The site on this bacterial HTH arsR-type domain-containing protein confronts a binder with a mostly polar surface. Lysines and arginines are spread across it, mixed with asparagines, a serine, a histidine, a glutamate and a few nonpolar side chains. Charged and polar groups are well solvated by water, so a partner that covers them has to make up for the interactions they give up.

Target sequence: MKSLLHPSLDTITVEQVLYALSEPTRLAIFKQLYACQQERNCSFFSDLGQKNNLSHHFKILRESGIIHVRIEGRQRFISLRQAELDKKFSGLLIAIYKNS

Starting design, a 91-residue minibinder: QFSLEYQGEDLAEEIRFYAKDEPEIELIRSGNTIDVTAIATMSEKDADDLEKIAKEYADENYRVTGTRTSEPLSNGLSRTTFTIRIIDLNQ

Predicted complex (target, then binder):
């Protein structure tokens, strides 16, 4: 399987988004992705924690609909599902970004 | 949330990510469990990381158990066998 499961937009709830971003490391990942507006190799975040902890955080962020993970060979590229989330939750992501 | 099959497939993808070869992976669903059996070539450090990752699949909905054995290879890697069971606690 060359790609991971990402939830469809219609199944994502605001509660899931708020839960996913309530943890400091996941919030930091979100803020960096929001600021850079582009895809990052997962290793870009290696200073935020141990491999197993970061893998767990990426899984939660993906399952909550916040990030997309693209697999290329032995690398994973992380991006924010911003356009989709902005459409469903107008103003939510920018509010979190500016106040955190 | 996500099905038991999803959790098994998601773990299988983590194994593929850490493997240096094309791993042999078998998923068998039985009742409220899914068994992920894998044979893969990887470093002992990556096997350690993968074991910790598998344990993170446990939460209030799932219990995870498993074993790991490794056979050293001449190139500094190991042929590692994982047997991991994910149990759905809400079945």
């Amino acid at each position: 399987m060359k790609s991971l499961l990402h939830p469809s937009l219609d199944t994502i709830t605001v509660e899931q988004v708020l839960y996913a971003l309530s943890e400091p490391t996941r919030l930091a990942i979100f803020k960096q992705l929001y600021a850079c507006q582009q895809e990052r190799n997962c290793s870009f975040f290696s200073d935020l924690g141990q491999k197993n902890n970061l893998s767990h955080h990426f899984k939660i962020l993906r399952e909550s609909g916040i990030i997309h993970v693209r697999i290329e060979g032995r690398q994973r590229f992380i991006s924010l599902r911003q356009a989709e989330l902005d459409k469903k939750f107008s103003g939510l992501l920018i509010a979190i970004y500016k106040n955190s | 949330q996500f099905s038991l099959e999803y959790q098994g497939e998601d773990l299988a993808e983590e194994i593929r990510f850490y493997a240096k070869d094309e791993p042999e992976i078998e998923l068998i669903r039985s009742g409220n469990t899914i068994d992920v059996t894998a044979i893969a070539t990887m470093s002992e450090k990556d096997a350690d990381d993968l074991e910790k990752i598998a344990k993170e699949y446990a939460d209030e909905n799932y219990r995870v158990t498993g074993t790991r054995t490794s056979e050293p290879l001449s190139n500094g890697l190991s042929r590692t066998t994982f047997t991991i069971r994910i149990i759905d606690l809400n079945q």

All structures and binding outcomes here are computational predictions, and none has been measured.

The binder faces the target with two helices. Helix 1 runs past the target's N-terminal loop, its helical residues Lys59, Arg62 and Glu63, and the stretch from Ile71 to Arg76. Helix 2 lies along the target from Lys51 to Lys59. Each trial mutates the parent, meaning the best design so far, and is compared with it.

Trial 1 makes R16V/F17Y/N61H, and predicted affinity decreases sharply. In the parent, Phe17 of helix 1 rests against the target's Arg74, Gln75 and Arg76. The binder's Arg16 only grazes target Met1 and Arg74, and its loop residue Asn61 makes no lasting contact. The variant cannot be placed reliably on the target. The new hydroxyl at position 17 is a possible cause, since that ring is the most involved of the three side chains, but the mutations are not separated.

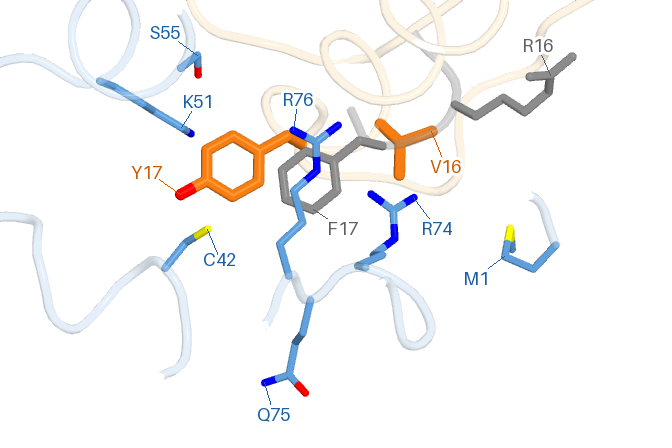
F17Y and R16V, with old side chains in gray, new ones in orange, and target residues including Met1, Arg74, Gln75 and Arg76 in blue. These views use one predicted model apiece and draw its polar contacts as dashes; the text goes by what most predictions agree on, which may be fewer bonds.

With E9Y/D10L/E56K in trial 2, the modelled interface deteriorates severely. On helix 1 of the parent, Glu9 touches target Met1 and Asp10 forms a salt bridge with target Arg62, while Glu56 on helix 2 lies against target His56. No dependable arrangement emerges for the variant. Removing three carboxylates and adding a lysine plausibly suits this basic surface poorly, although no single mutation can be blamed.

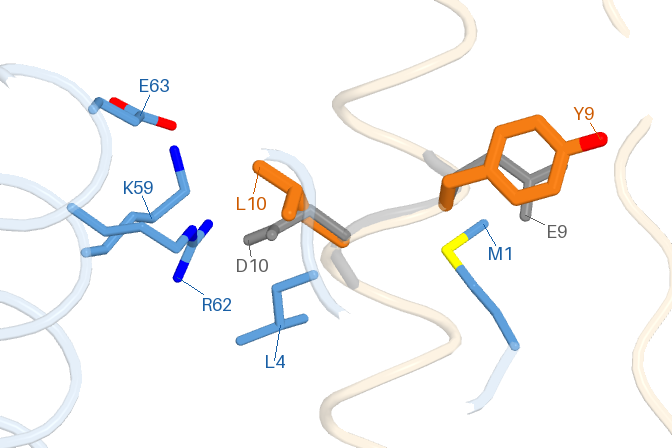
D10L and E9Y, with the variant laid onto the parent's pose, near target Met1, Lys59, Arg62 and Glu63.

Trial 3 introduces E13Q, and predicted affinity increases. Glu13 of helix 1 sits against the target's Leu4 and Ile71. Gln13 keeps those contacts and adds a backbone hydrogen bond to target Arg76. A neutral amide of nearly the same shape is probably easier than a carboxylate to shelter beside nonpolar side chains. E13Q is carried forward.

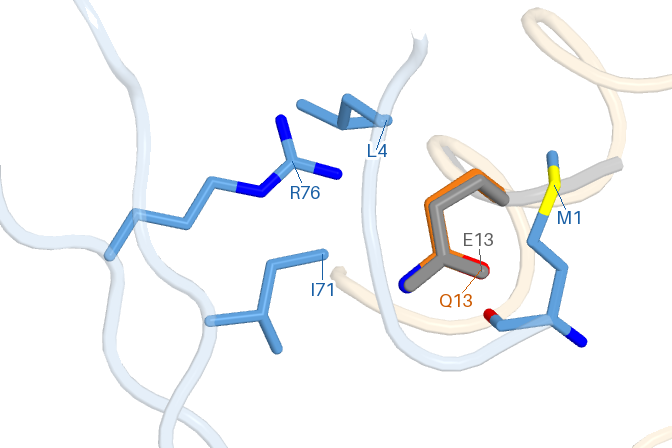
E13Q among target Met1, Leu4, Ile71 and Arg76.

Y6I, in trial 4, brings a large decrease in predicted affinity. The parent's Tyr6, on helix 1, both leans on target Leu5 and Glu63 and hydrogen-bonds to target Arg62 and Glu63. With isoleucine, the binder's position becomes uncertain. The shorter, branched side chain has neither ring nor hydroxyl, which suggests that hydrophobicity alone is insufficient here.

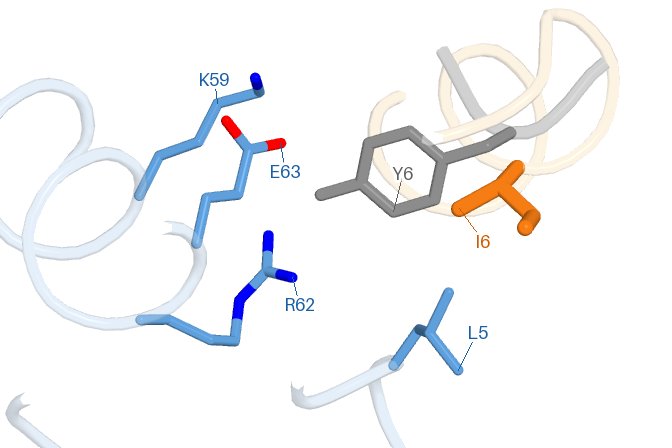
Y6I beside target Leu5, Lys59, Arg62 and Glu63.

In trial 5, E14Q makes the modelled interface deteriorate greatly. Glu14 of helix 1 forms a salt bridge with target Arg76 and a hydrogen bond with target Ser55, whereas the variant has no well-defined binding mode. Glutamine can still hydrogen-bond but cannot form an ion pair, so the charge seems to be what matters. The same acid-to-amide change thus has opposite effects at adjacent positions, one beside nonpolar residues and the other paired with an arginine.

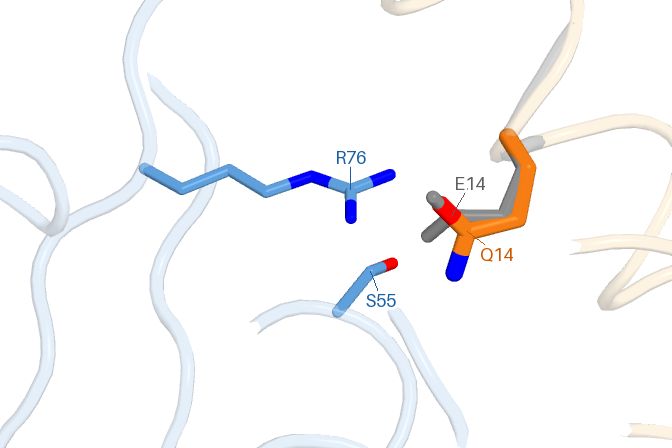
E14Q, with the variant superimposed on the parent's pose, next to target Ser55 and Arg76.

Trial 6 combines Q13K/K20Q/Y57A, and predicted affinity decreases steeply. In the parent, Gln13 contacts target Leu4, Ile71 and Arg76, the loop residue Lys20 brushes target Arg74, and Tyr57 of helix 2 lies against target Lys59. The variant's contacts are too uncertain to read. A positive charge near Arg76 and the loss of the ring against Lys59 could both be costly, but neither is tested alone.

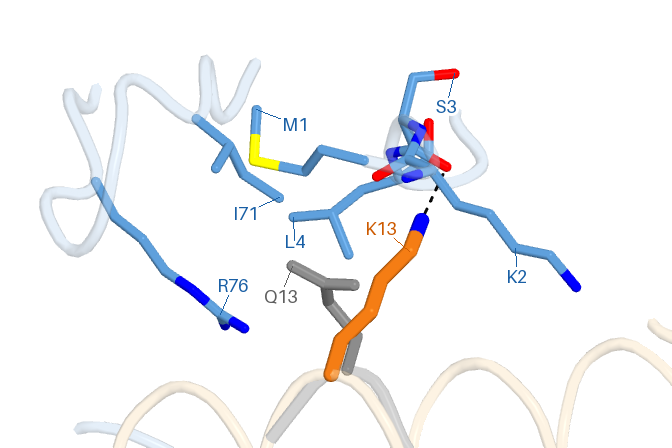
Q13K with target residues including Lys2, Leu4, Ile71 and Arg76.

Trial 7 makes K20M, and the modelled interface deteriorates markedly. Lysine and methionine at this loop position both make only glancing contact with target Arg74, and the binder's Asp10 even gains a salt bridge with target Lys59. The contacts do not explain the loss.

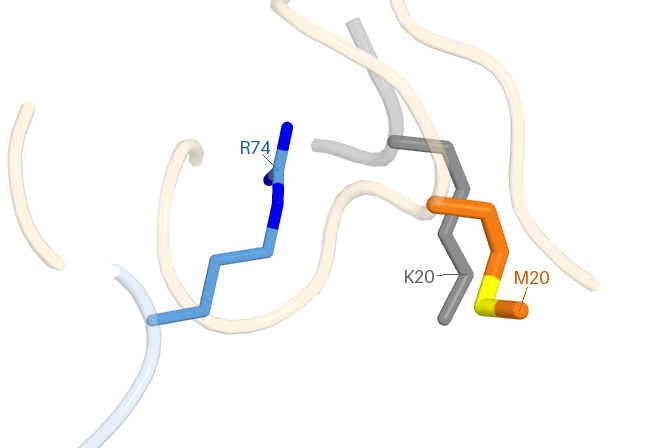
K20M near target Arg74.

After I53Q in trial 8, predicted affinity decreases. Ile53 of helix 2 fits against target Asn52 and Ser55, and Gln53 retains only Ser55. Elsewhere the binder loses the Glu14 hydrogen bond to target Ser55 and the Asp46 salt bridge with target Lys51. It gains a contact from Phe17 to target Lys51 and a backbone hydrogen bond from Lys20 to target Arg74, which apparently do not compensate. The compact nonpolar side chain may help seat helix 2, even though its neighbours on the target are polar.

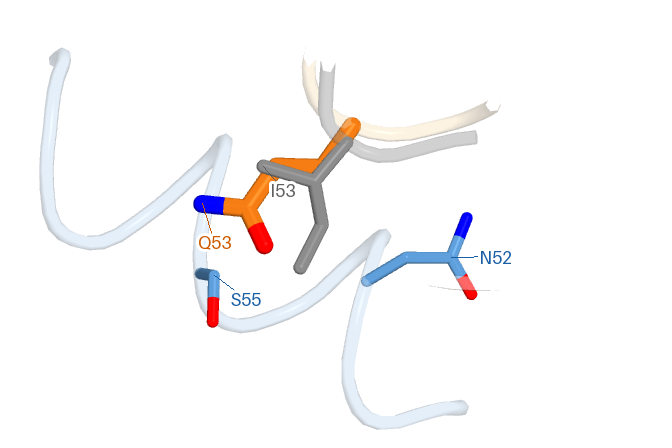
I53Q beside target Asn52 and Ser55.

Trial 9 introduces E56F, and the modelled interface improves. Both the old glutamate and the new phenylalanine on helix 2 lie against target His56. An aromatic ring offers the imidazole a broader surface and has no charge to desolvate, which may account for the gain. It comes despite the loss of the hydrogen bond from binder Glu14 to target Ser55. The parent now carries E13Q/E56F.

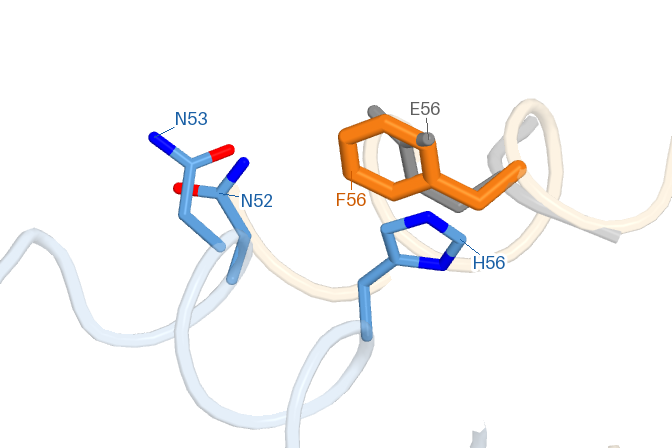
E56F with target Asn52, Asn53 and His56.

With A19E in trial 10, predicted affinity decreases. Ala19, in the loop after helix 1, makes a backbone hydrogen bond to target Arg74. Glu19 preserves it, and binder Glu14 regains its bond to target Ser55, so the contacts leave the decrease unexplained. The new carboxylate forms no salt bridge, a reminder that an acid placed near an arginine does not necessarily pair with it.

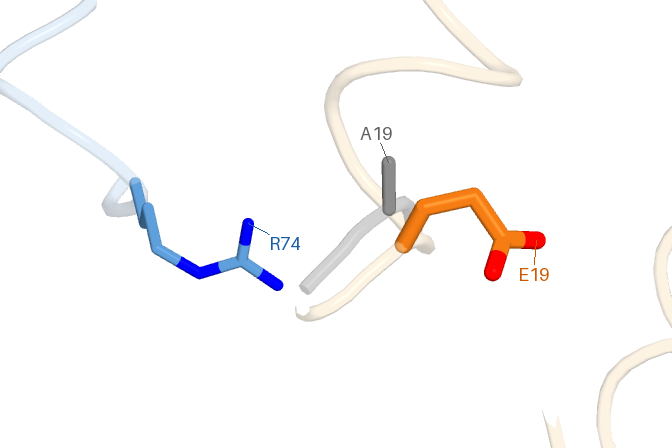
A19E next to target Arg74.

Trial 11 makes F17W/K20D/T83D, and the modelled interface deteriorates. In this parent, Phe17 rests on target Arg76. Trp17 extends the contact to target Cys42 and Arg74 and hydrogen-bonds to the Arg74 backbone. Asp20 removes the like-charge approach of binder Lys20 to that arginine but scarcely reaches it, and position 83, on the binder's strand 4, has no steady contact before or after. These changes look favorable individually and do not account for the result, which cannot be assigned to any one mutation.

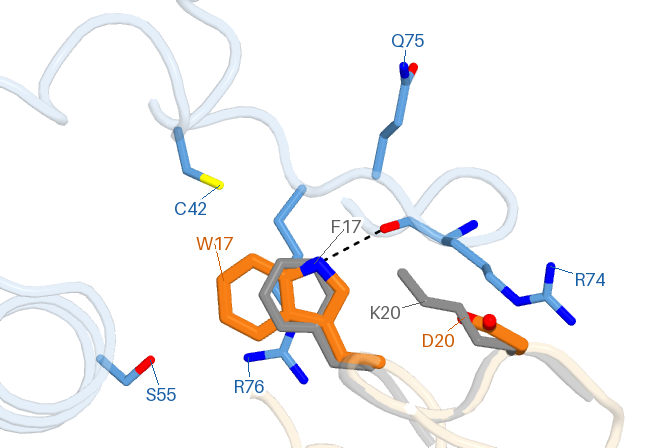
F17W and K20D with target residues including Cys42, Arg74 and Arg76.

Q7Y/D10Q/F17D, in trial 12, causes a large decrease in predicted affinity. All three positions lie on helix 1. In the parent, Gln7 hydrogen-bonds to target Lys59, Asp10 forms salt bridges with target Lys59 and Arg62, and Phe17 covers target Arg76. The variant finds no convincing placement. Losing the Asp10 charge or the Phe17 ring could explain this, as could the extra bulk at position 7.

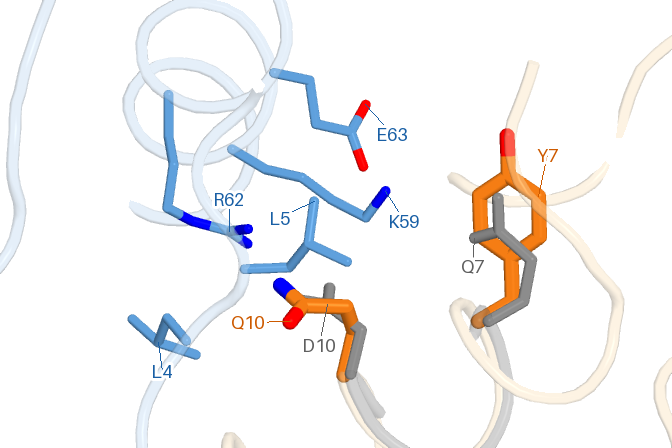
D10Q and Q7Y, with the variant overlaid on the parent's pose, near target Lys59, Arg62 and Glu63.

In trial 13, A19Y makes the modelled interface deteriorate sharply. Tyr19 loses the backbone hydrogen bond to target Arg74 and finds no stable contact in its place. On helix 2, Asp46 loses its salt bridge with target Lys51 and Ile53 parts from target Ser55, although on helix 1 Glu14 picks up Ser55 and Phe17 reaches target Cys42. The bulky ring may shift how the whole binder sits. Together with A19E, this suggests that the loop prefers a small residue here.

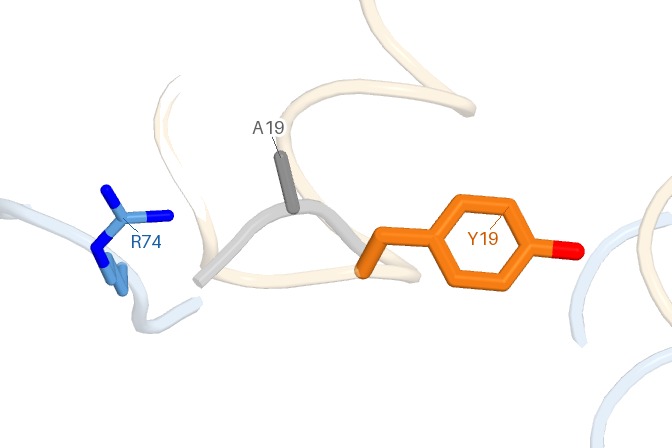
A19Y near target Arg74.

Trial 14 combines Q7E/Y18Q/D59N, and predicted affinity increases. On helix 1, the hydrogen bond from Gln7 to target Lys59 becomes a salt bridge from Glu7, though the new charge also lies near target Glu63. Tyr18, which lies against target Lys51 and hydrogen-bonds to target Ser55, gives way to a glutamine that hydrogen-bonds to Lys51, and binder Glu14 recovers its bond to Ser55. The binder's loop position 59 has no regular contact in either form. The new polar pairings are plausible contributors, but their shares are unknown. All three mutations join the parent.

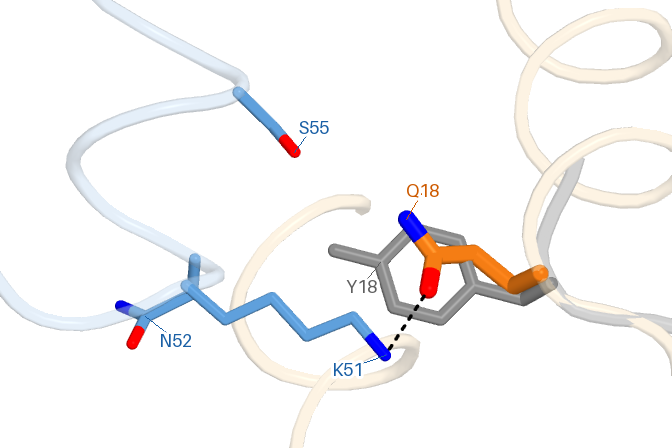
Y18Q with target Lys51, Asn52 and Ser55.

Trial 15 makes F17L, and predicted affinity decreases greatly. The parent's Phe17 spans target Cys42, Arg74 and Arg76. Leu17 touches Ile71 and Arg76 instead, and binder Gln13 loses its backbone hydrogen bond to Arg76. A flat aromatic ring can lie along arginine side chains and interact with their positive charge, which a branched aliphatic group probably cannot reproduce.

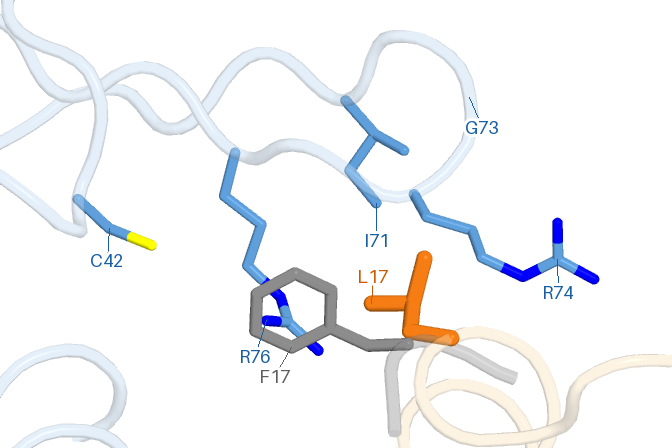
F17L among target Cys42, Ile71, Arg74 and Arg76.

F56W, in trial 16, leaves predicted affinity essentially unchanged. Phe56 contacts target Asn53 and His56, while Trp56 keeps His56, gives up Asn53 and hydrogen-bonds to target Asn52. Either ring appears to supply the surface that suits the histidine. The parent keeps Phe56.

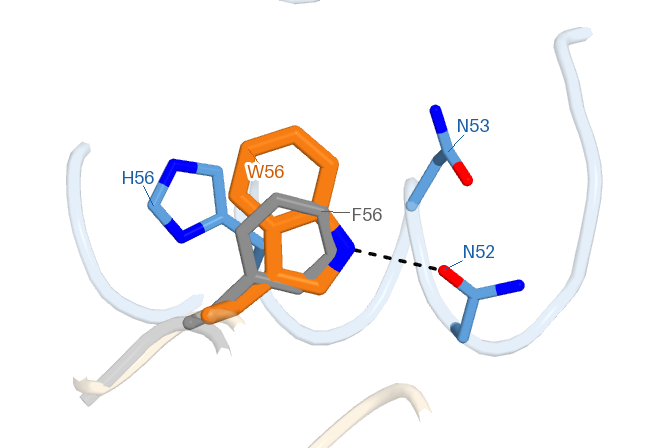
F56W beside target Asn52, Asn53 and His56.

With E7D in trial 17, the modelled interface deteriorates severely. Glu7 forms a salt bridge with target Lys59 in the parent, and the Asp7 variant cannot be positioned with any certainty. Aspartate has the same charge but is a methylene shorter, so reach or geometry is the likely issue. Its weaker tendency to form a helix may also contribute. Both ideas fit the earlier tolerance of glutamine, which matches glutamate in length.

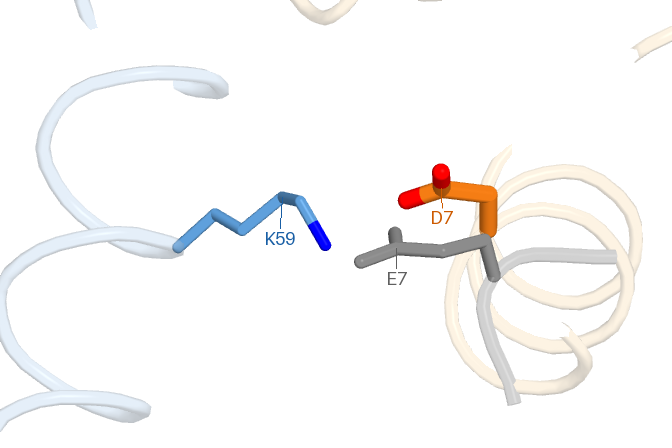
E7D, with the variant laid onto the parent's pose, next to target Lys59.

Trial 18 introduces F17E, and predicted affinity decreases. Glu17 still lies against target Arg74 and Arg76 and forms a salt bridge with the latter, but the contact with target Cys42 disappears. Binder Gln13 also loses its contact with target Leu4 and its backbone hydrogen bond to Arg76. The ion pair may partly offset the missing ring, which would explain why glutamate costs less than leucine while still falling short of phenylalanine.

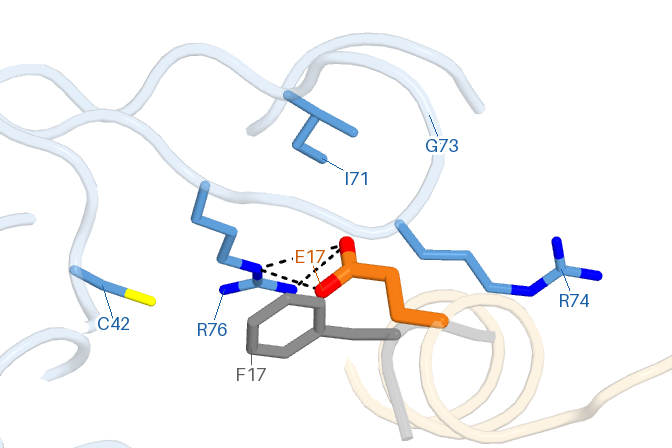
F17E among target Cys42, Ile71, Arg74 and Arg76.

The best design overall comes from trial 14 and carries Q7E/E13Q/Y18Q/E56F/D59N. Its predicted affinity is far higher than that of the starting design, and its interface is modelled with confidence.

Final sequence: QFSLEYEGEDLAQEIRFQAKDEPEIELIRSGNTIDVTAIATMSEKDADDLEKIAKFYANENYRVTGTRTSEPLSNGLSRTTFTIRIIDLNQ

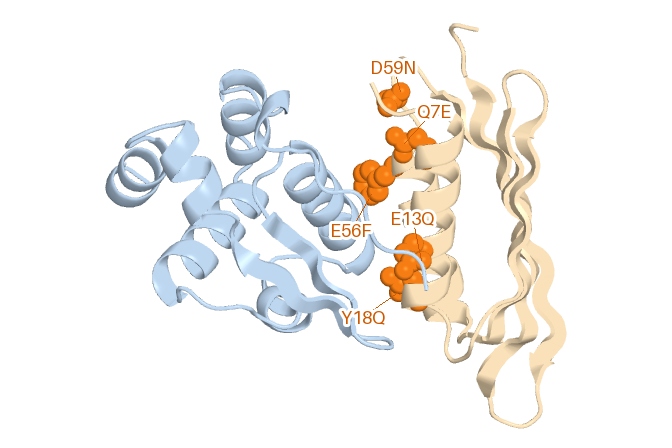
The whole final complex, with the target in pale blue, the binder in pale orange and the side chains that differ from the start as orange spheres.

Against this target, the predictions favor acids placed where they can pair with particular basic residues. On the binder, Glu7 reaches target Lys59, Asp10 bridges target Lys59 and Arg62, Glu14 pairs with target Arg76, and Asp46 pairs with target Lys51. Single mutations point to the importance of length at position 7 and charge at position 14, whereas Asp10 is changed only in combinations and Asp46 is never changed. Negative charge is not favored everywhere: neutral glutamine does better than glutamate at position 13, beside target Leu4. Glutamine also fits at position 18, facing target Lys51, though its own contribution is not isolated.

Between these polar pairs, the predictions favor rings and close packing. The binder's Tyr6 combines packing with hydrogen bonds around target Leu5, Arg62 and Glu63, and its Phe17 lies across target Cys42, Arg74 and Arg76. On helix 2, nonpolar Ile53 suits target Asn52 and Ser55, and either phenylalanine or tryptophan at position 56 suits target His56. The loop after helix 1 fares best with Ala19 and Lys20 retained, although the reason for the lysine is unclear. The changes to avoid, by these predictions, are aliphatic replacements for the rings at positions 6 and 17, an acid at 17, a shorter acid at 7, a neutral amide at 14 or 53, and larger side chains at 19.